Designing a minibinder against a phage tail assembly protein

The target is a phage tail assembly protein from Enterobacterales.

Target sequence: MEKHALLYGVKVGDKVHTDFMVRIPVVRDTIEALRLTDEACGTTEGAAAGMYYRVAVMAQAITALGDLPKEAITPELLLDELNDDDFDIIDAQIEAIKKKRMDSNSSSAVTEPSSSPSDGTASASSKSAE

Starting binder sequence: SLERKIRELRREFRRLRRRASRMSRREFFRELAEILDEIERNIPRVRTRRQYEMLARLLREIREFLERNSRFRFMAWYVRKLEEKLERHYNS

Backbone model:
Amino acid sequence: MEKHALLYGVKVGDKVHTDFMVRIPVVRDTIEALRLTDEACGTTEGAAAGMYYRVAVMAQAITALGDLPKEAITPELLLDELNDDDFDIIDAQIEAIKKKRMDSNSSSAVTEPSSSPSDGTASASSKSAE
Amino acid sequence: SLERKIRELRREFRRLRRRASRMSRREFFRELAEILDEIERNIPRVRTRRQYEMLARLLREIREFLERNSRFRFMAWYVRKLEEKLERHYNS
Repeated sequence: MEKHALLYGVKVGDKVHTDFMVRIPVVRDTIEALRLTDEACGTTEGAAAGMYYRVAVMAQAITALGDLPKEAITPELLLDELNDDDFDIIDAQIEAIKKKRMDSNSSSAVTEPSSSPSDGTASASSKSAE
Repeated sequence: SLERKIRELRREFRRLRRRASRMSRREFFRELAEILDEIERNIPRVRTRRQYEMLARLLREIREFLERNSRFRFMAWYVRKLEEKLERHYNS
């Protein structure tokens, strides 16, 4: 359980929430993010849906944000209140956790469990676009 | 022509950019998404080096604006995906 700090934090009411914990998204998170995207955008295709989906996946991945109950950590909250520098901080932490897991798997196994399919085509397109 | 369409999209983006400081994030997000969707629909029409350079330049102009603006920077990710899609199309 590792807590990390946002630079600006998320304001809800009179309180600014600055501490967060995050995990690597799993398939259930991406399924829920797609459901939320379809509900909010009426589609899962196009730029609006794609950008919403990215925020929705992050909302699923955040396991703690200050004192907020988990159900308050919604894509809308992040869209409205999360500064982009803080978005990058959360993203970087997810990537750090992924790197740590990959390093651990390499030291313990000849072939990494996710060496080719962790991102589907991710090794080539694993967000070199990011 | 495709070139005329790209110029129209550039004008639309520049009008949006001028209003961005007076718009909510959600209003800007909605209008930007419409411009990006139209750009994406026109990627298959790119054939010549000039068309490619014009559209790539437009996407770069959009991405750089988003990257410089703390309210919108997360949206730049999608623009980078479109830049990659354009490049793959032109070089295929």

All structures here are computed rather than measured, so read every effect on binding as a prediction.

1. Q: What happens when the binder's second helix takes three substitutions: arginine 26 to phenylalanine, phenylalanine 29 to leucine and alanine 33 to glycine? A: Predicted affinity is much higher, and this variant becomes the parent. Arg26 formed a salt bridge with the target's Asp80, whereas Phe26 lies against its Ala40, Cys41, Tyr52 and Leu79. Leu29 keeps the contacts with target Ala48 and Met51 and adds Tyr52. Gly33 only grazes the surface where Ala33 rested, while the binder's Leu32 and Leu36 now reach Met51. Broader hydrophobic packing probably explains the gain, though no single substitution can take the credit.

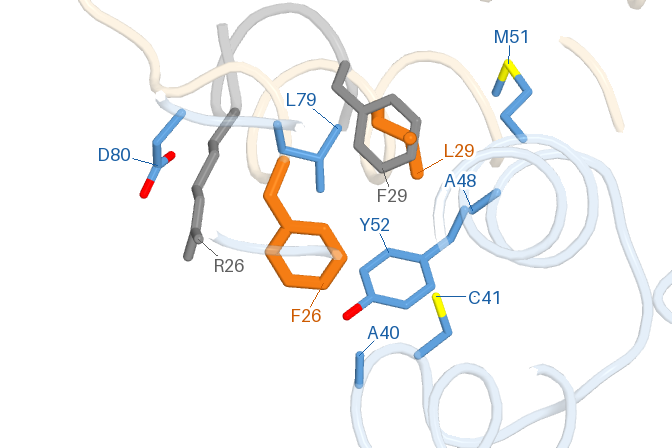
Arginine 26 to phenylalanine and phenylalanine 29 to leucine near target Ala40, Met51, Tyr52, Leu79 and Asp80, with old side chains gray, new ones orange and target residues blue. Throughout, dashed lines are the polar contacts of just the one model drawn; some don't hold up in repeat predictions, and the text doesn't count them.

2. Q: In the binder's fourth helix, what comes of arginine 73 to asparagine with phenylalanine 74 to methionine? A: The modelled interaction gets much weaker, so the parent stays. Asn73 touches the target's Asn83 but loses arginine's salt bridges to Asp85 and Asp88. Met74 still meets target Leu79 and Phe87 but leaves Val55, and the binder shifts position. Either substitution could be responsible.

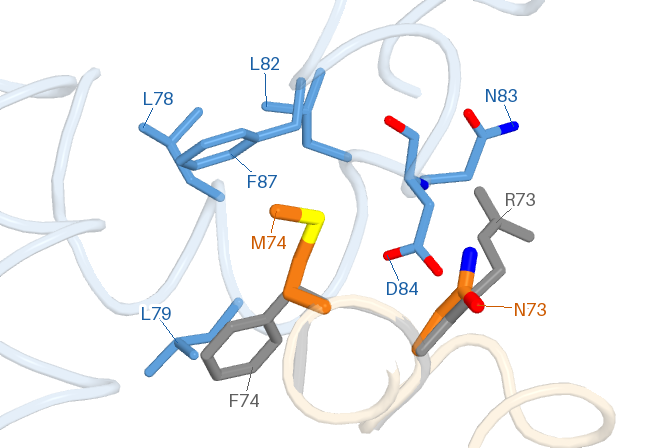
Arginine 73 to asparagine and phenylalanine 74 to methionine near target Leu79, Asn83, Asp84 and Phe87, with the old binder overlaid on the new pose.

3. Q: How does arginine 73 to glutamine fare alone? A: It brings a large predicted loss and is dropped. Gln73 still rests on the target's Asp84, but a neutral amide cannot form salt bridges with Asp85 and Asp88. The binder's Arg25 also loses its bridge to Asp84, and Phe74 its contact with target Phe87. This acidic patch appears to want a positive partner.

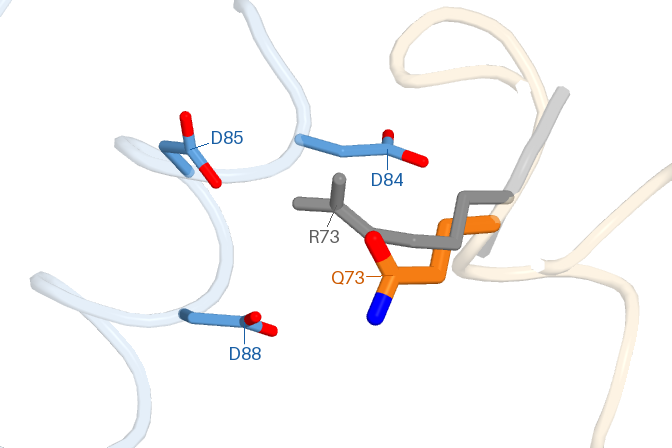
Arginine 73 to glutamine beside target Asp84, Asp85 and Asp88.

4. Q: What does aspartate 37 to arginine do in the binder's second helix? A: It is predicted to impair binding greatly, and the parent stands. Asp37 sits against the target's Gly46 and hydrogen-bonds to the backbone of Ala47, while Arg37 merely brushes Ala47. Backbone amides at the start of a helix often welcome a short acceptor such as aspartate, a role arginine's side chain cannot fill.

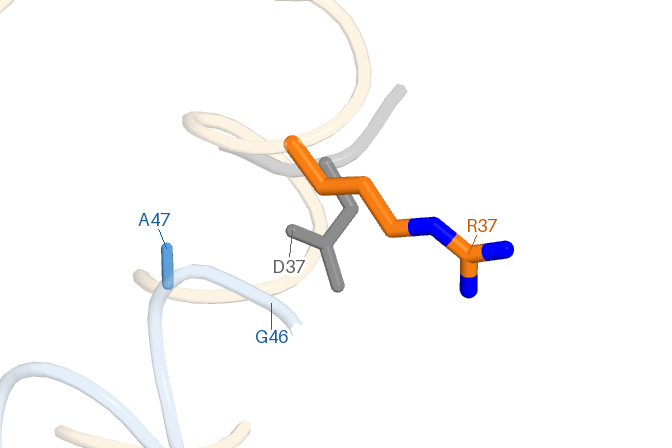
Aspartate 37 to arginine beside target Gly46 and Ala47.

5. Q: Suppose the binder takes phenylalanine 26 to alanine, leucine 32 to phenylalanine and, in the loop before its fourth helix, arginine 71 to glutamine? A: Predicted affinity is far lower, and none is kept. Ala26 has no lasting contact where the ring met target Ala40, Cys41, Tyr52 and Leu79. Position 32 still touches target Met51, and position 71 remains marginal. The emptied space at 26 is the likeliest cause, although it is not tested alone.

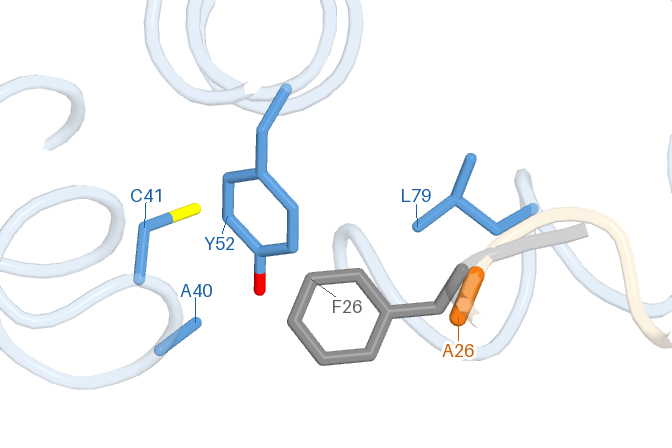
Phenylalanine 26 to alanine near target Ala40, Cys41, Tyr52 and Leu79.

6. Q: What follows from glycine 33 to arginine, serine 70 to methionine and tryptophan 77 to serine? A: The set is expected to hurt badly and is discarded. The variant finds no reliable placement, so its contacts cannot be read. In the parent, Gly33 lies close to target Ala47, Ala48 and Met51, the loop's Ser70 skims Asp84, and Trp77 of the fourth helix covers Met51 and Arg54. Crowding at 33 or the missing ring at 77 might contribute.

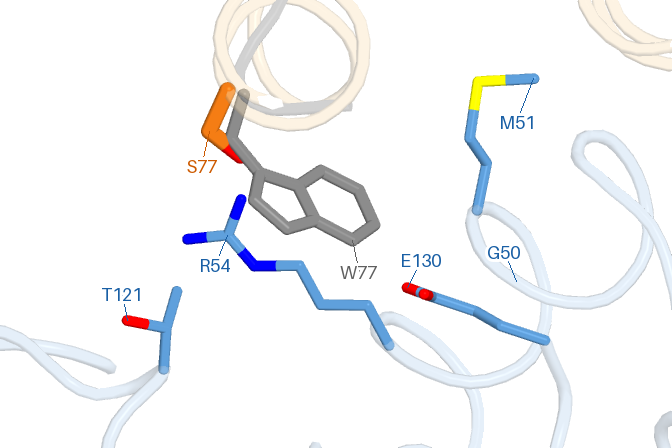
Tryptophan 77 to serine near target Gly50, Met51 and Arg54, with the variant overlaid on the parent's pose.

7. Q: And leucine 29 to lysine together with leucine 32 to phenylalanine? A: This is a large predicted loss, leaving the parent in place. Again the binding arrangement is uncertain. Both of the parent's leucines touch the target's Met51, and Leu29 also meets Ala48 and Tyr52. Burying a charge there would plausibly be costly, but Phe32 may share the blame.

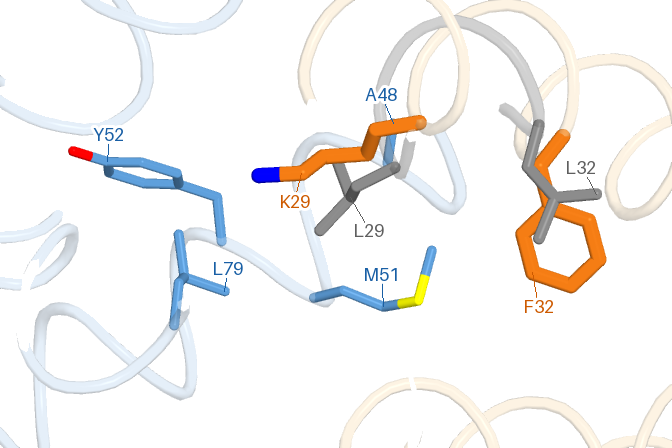
Leucine 29 to lysine and leucine 32 to phenylalanine near target Ala48, Met51, Tyr52 and Leu79.

8. Q: What is the effect of leucine 29 to glycine by itself? A: The modelled interaction becomes far weaker, so leucine stays. Gly29 hardly reaches target Ala48 and Met51 and loses Tyr52, and the binder's Leu32 and Leu36 come off Met51 too. Leu29 seems to support the packing around it, and glycine may also loosen the helix.

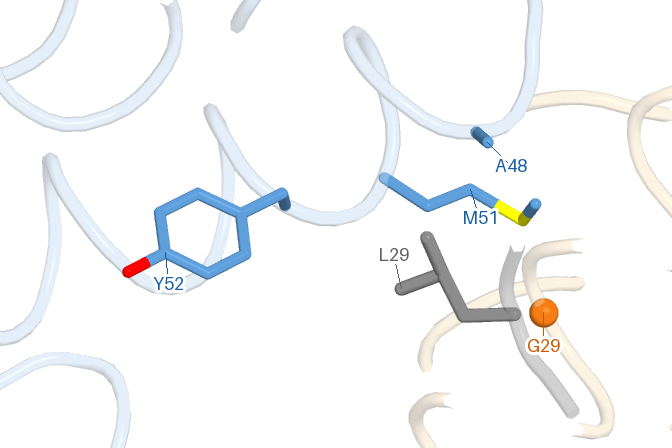
Leucine 29 to glycine near target Ala48, Met51 and Tyr52.

9. Q: How does the binder respond to leucine 32 to tyrosine, phenylalanine 72 to tryptophan and phenylalanine 74 to tryptophan? A: Together they are predicted to impair binding severely and are not carried forward. Tyr32 stays on the target's Met51, while the loop's Trp72 loses a faint contact with Asp84. Trp74 keeps target Val55 and Leu79 and adds Met51 and Asp84, but gives up Phe87. The binder's Leu36 also leaves Met51. The larger rings may fit less well despite their new contacts.

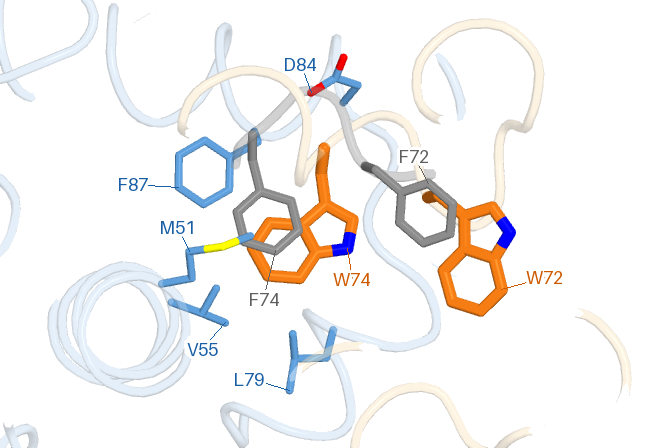
Phenylalanine 72 and phenylalanine 74 to tryptophan near target Met51, Val55, Leu79, Asp84 and Phe87.

10. Q: What about aspartate 37 to glutamate with serine 70 to proline? A: Predicted affinity falls steeply, and the parent is retained. Glu37 preserves the contact with target Gly46 and the hydrogen bond to Ala47, and Pro70 grazes Asp84 as serine did. The contacts do not explain this loss; proline might constrain the binder's loop.

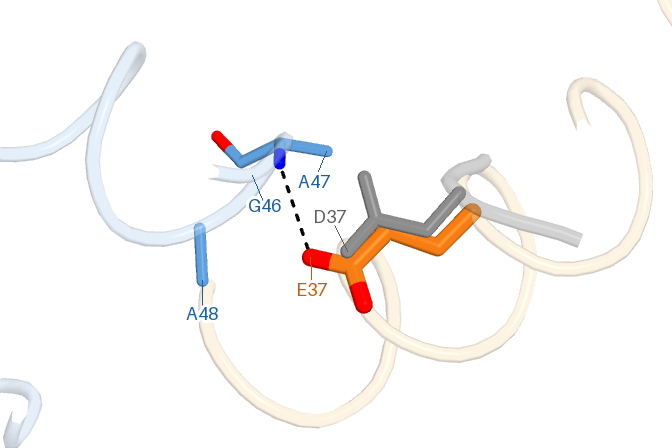
Aspartate 37 to glutamate beside target Gly46, Ala47 and Ala48.

11. Q: Where does phenylalanine 74 to valine lead on its own? A: To a large predicted loss, so phenylalanine remains. Val74 still touches target Val55, Leu79 and Phe87, but the hydrogen bond from its backbone to Arg54 disappears. The binder's Phe26 also loses target Leu79, and Arg25 its bridge to Asp84. Valine probably fills this hydrophobic site less completely, and its branched side chain suits a helix less well.

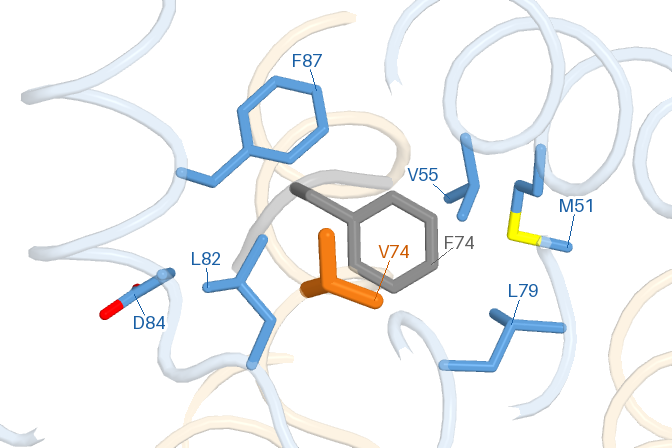
Phenylalanine 74 to valine near target Val55, Leu79 and Phe87.

12. Q: What results from arginine 25 to valine in the binder's second helix and glutamate 84 to aspartate in its fourth? A: The pair is predicted to improve binding and gives the new parent. Val25 keeps the contact with target Leu79 while surrendering arginine's backbone hydrogen bonds and its salt bridge to target Asp84, which the binder's Arg73 now takes up. The binder's own residue 84 has no stable target contact in either form. A compact nonpolar group may suit Leu79, but the two effects cannot be separated.

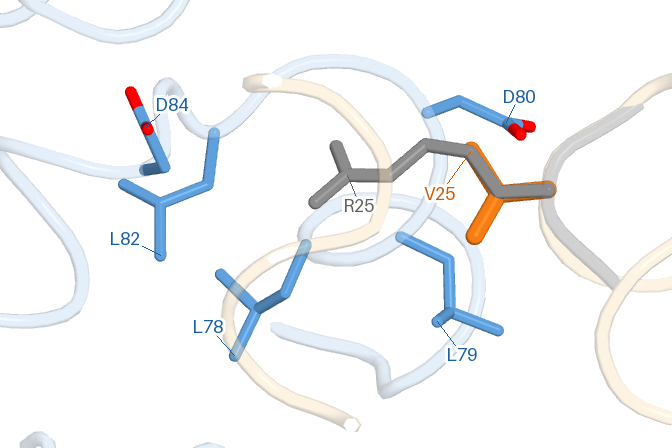
Arginine 25 to valine near target Leu79, Asp80, Leu82 and Asp84.

13. Q: What does valine 25 to glutamate do to this parent? A: It is expected to hurt, and valine is kept. Glu25 still touches the target's Leu79 but brings a negative charge close to its Asp80. Repulsion probably outweighs the contacts gained by the binder's Ser70 and Phe74.

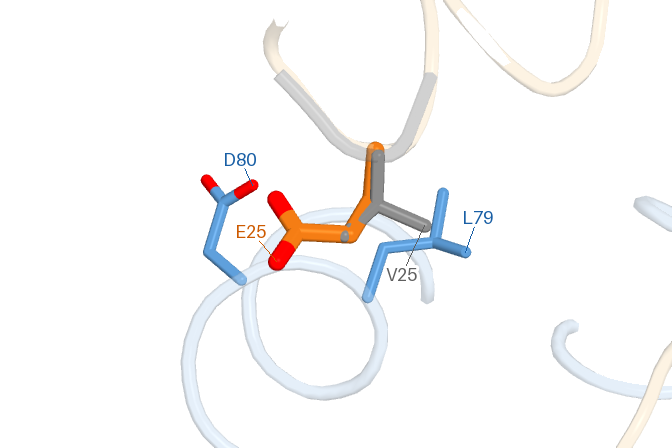
Valine 25 to glutamate beside target Leu79 and Asp80.

14. Q: How about arginine 80 to glutamate, in the binder's fourth helix? A: This is a predicted gain, and the variant becomes the parent. Neither side chain makes a lasting contact with the target, so contacts offer no explanation. The charge reversal might help indirectly by easing repulsion within the arginine-rich binder.

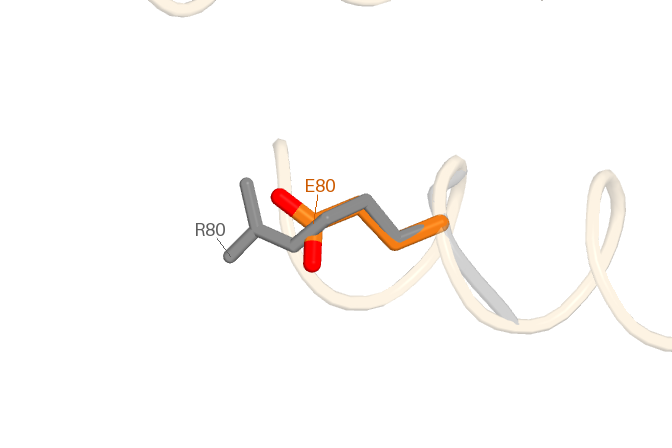
Arginine 80 to glutamate, with the old binder overlaid on the new pose and no target residue near enough to draw.

15. Q: What happens with valine 25 to lysine plus arginine 73 to tyrosine? A: The modelled interaction is much weaker, and both are rejected. Lys25 keeps target Leu79 and adds a hydrogen bond to the backbone of Leu82. Tyr73 rests on target Asp84 but forfeits the salt bridges to Asp84, Asp85 and Asp88. Given the glutamine result, the missing charge at 73 is the likelier cause.

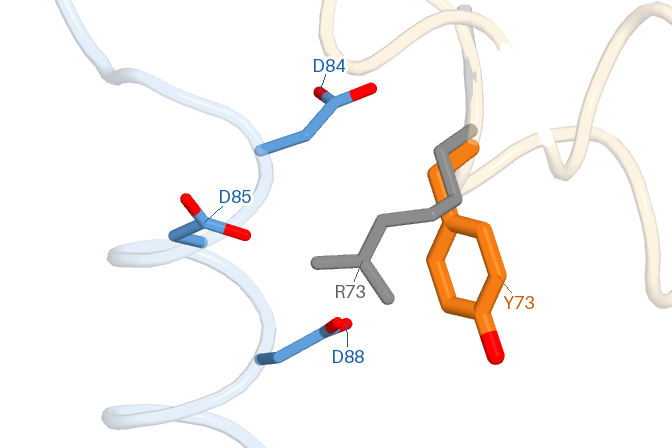
Arginine 73 to tyrosine beside target Asp84, Asp85 and Asp88.

16. Q: What comes of phenylalanine 26 to leucine with arginine 41 to methionine, both in the binder's second helix? A: Predicted affinity is about the same, so the parent stays. Leu26 holds target Tyr52 but lets go of Ala40 and Leu79, and position 41 remains off the interface. The binder's Arg30 gains a hydrogen bond to the backbone of target Ala40, which may compensate. A ring at 26 thus seems dispensable in this combination.

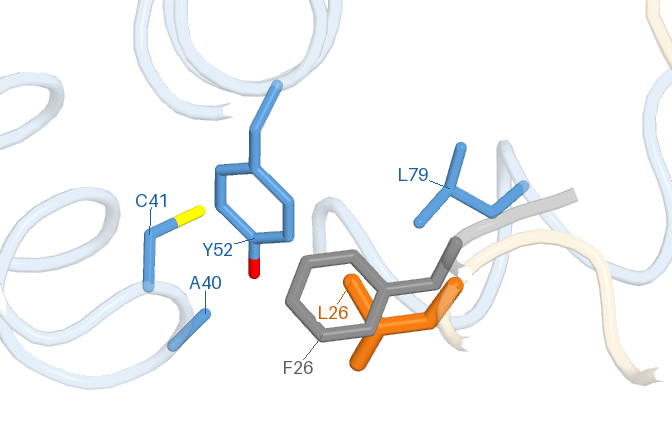
Phenylalanine 26 to leucine near target Ala40, Cys41, Tyr52 and Leu79.

17. Q: How do leucine 29 to phenylalanine, glutamate 40 to valine and serine 70 to lysine fare together? A: They are expected to hurt greatly and are set aside. No dependable arrangement emerges. In the parent, Leu29 meets target Ala48, Met51 and Tyr52, Ser70 rests on Asp84, and Glu40 of the second helix has no steady partner. The starting binder accommodated Phe29, so any crowding would depend on newer neighbours such as Phe26, and the cause stays open.

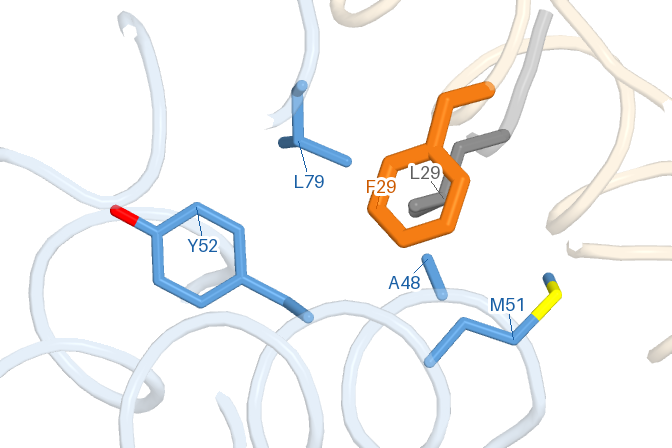
Leucine 29 to phenylalanine near target Ala48, Met51, Tyr52 and Leu79.

18. Q: What follows from aspartate 37 to threonine, serine 70 to arginine and phenylalanine 74 to tyrosine? A: Predicted affinity is much lower, and the parent holds. Thr37 keeps the hydrogen bond to target Ala47 but loses Gly46, while Arg70 gains a salt bridge to Asp84. Tyr74 hydrogen-bonds to the backbone of target Met51 and keeps Val55 and Phe87, but leaves Leu79. The new polar contacts apparently fail to repay the lost packing, though no substitution is isolated.

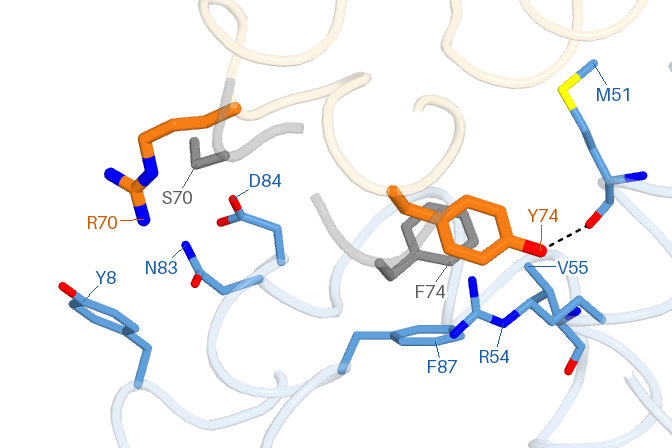
Phenylalanine 74 to tyrosine and serine 70 to arginine near target Met51, Val55, Asp84 and Phe87.

The best design is variant 14, which also carries the substitutions of variants 1 and 12. Its modelled interface is confident, and its predicted affinity is far higher than that of the starting binder.

Final binder sequence: SLERKIRELRREFRRLRRRASRMSVFEFLRELGEILDEIERNIPRVRTRRQYEMLARLLREIREFLERNSRFRFMAWYVEKLEDKLERHYNS

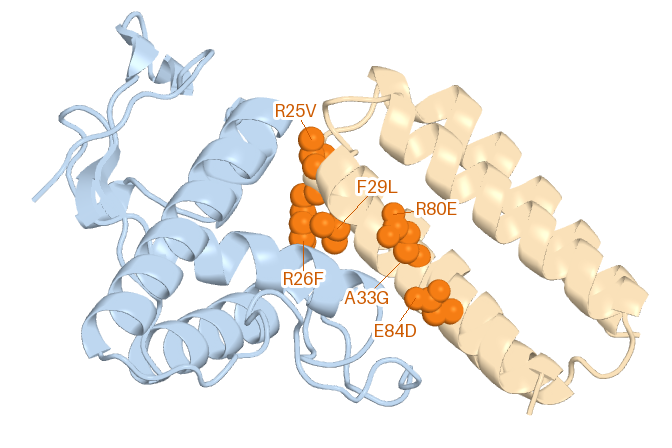
The whole final complex, with the target pale blue, the binder pale orange and side chains that differ from the start as orange spheres.

The predictions favor a binder that covers the target's hydrophobic surface around Met51, Tyr52 and Leu79. On the binder's second helix, that means valine at 25, a sizeable nonpolar residue at 26, and leucines at 29, 32 and 36, with little bulk at 33. On the fourth helix, Phe74 fits against target Val55, Leu79 and Phe87, while Met75, Trp77 and Tyr78 gather around Met51. Two polar anchors complete the interface: the binder's Arg73 against target Asp84, Asp85 and Asp88, and its Asp37 against the backbone of target Ala47. Away from the contacts, glutamate is favored over arginine at binder position 80.

The predictions argue against removing the positive charge at 73, stripping the side chain from 29, shrinking 74 to valine, or placing arginine at 37 or an acid at 25. Larger rings at 32 and 74 and replacements of Ser70 also fare poorly, though only tested alongside other substitutions.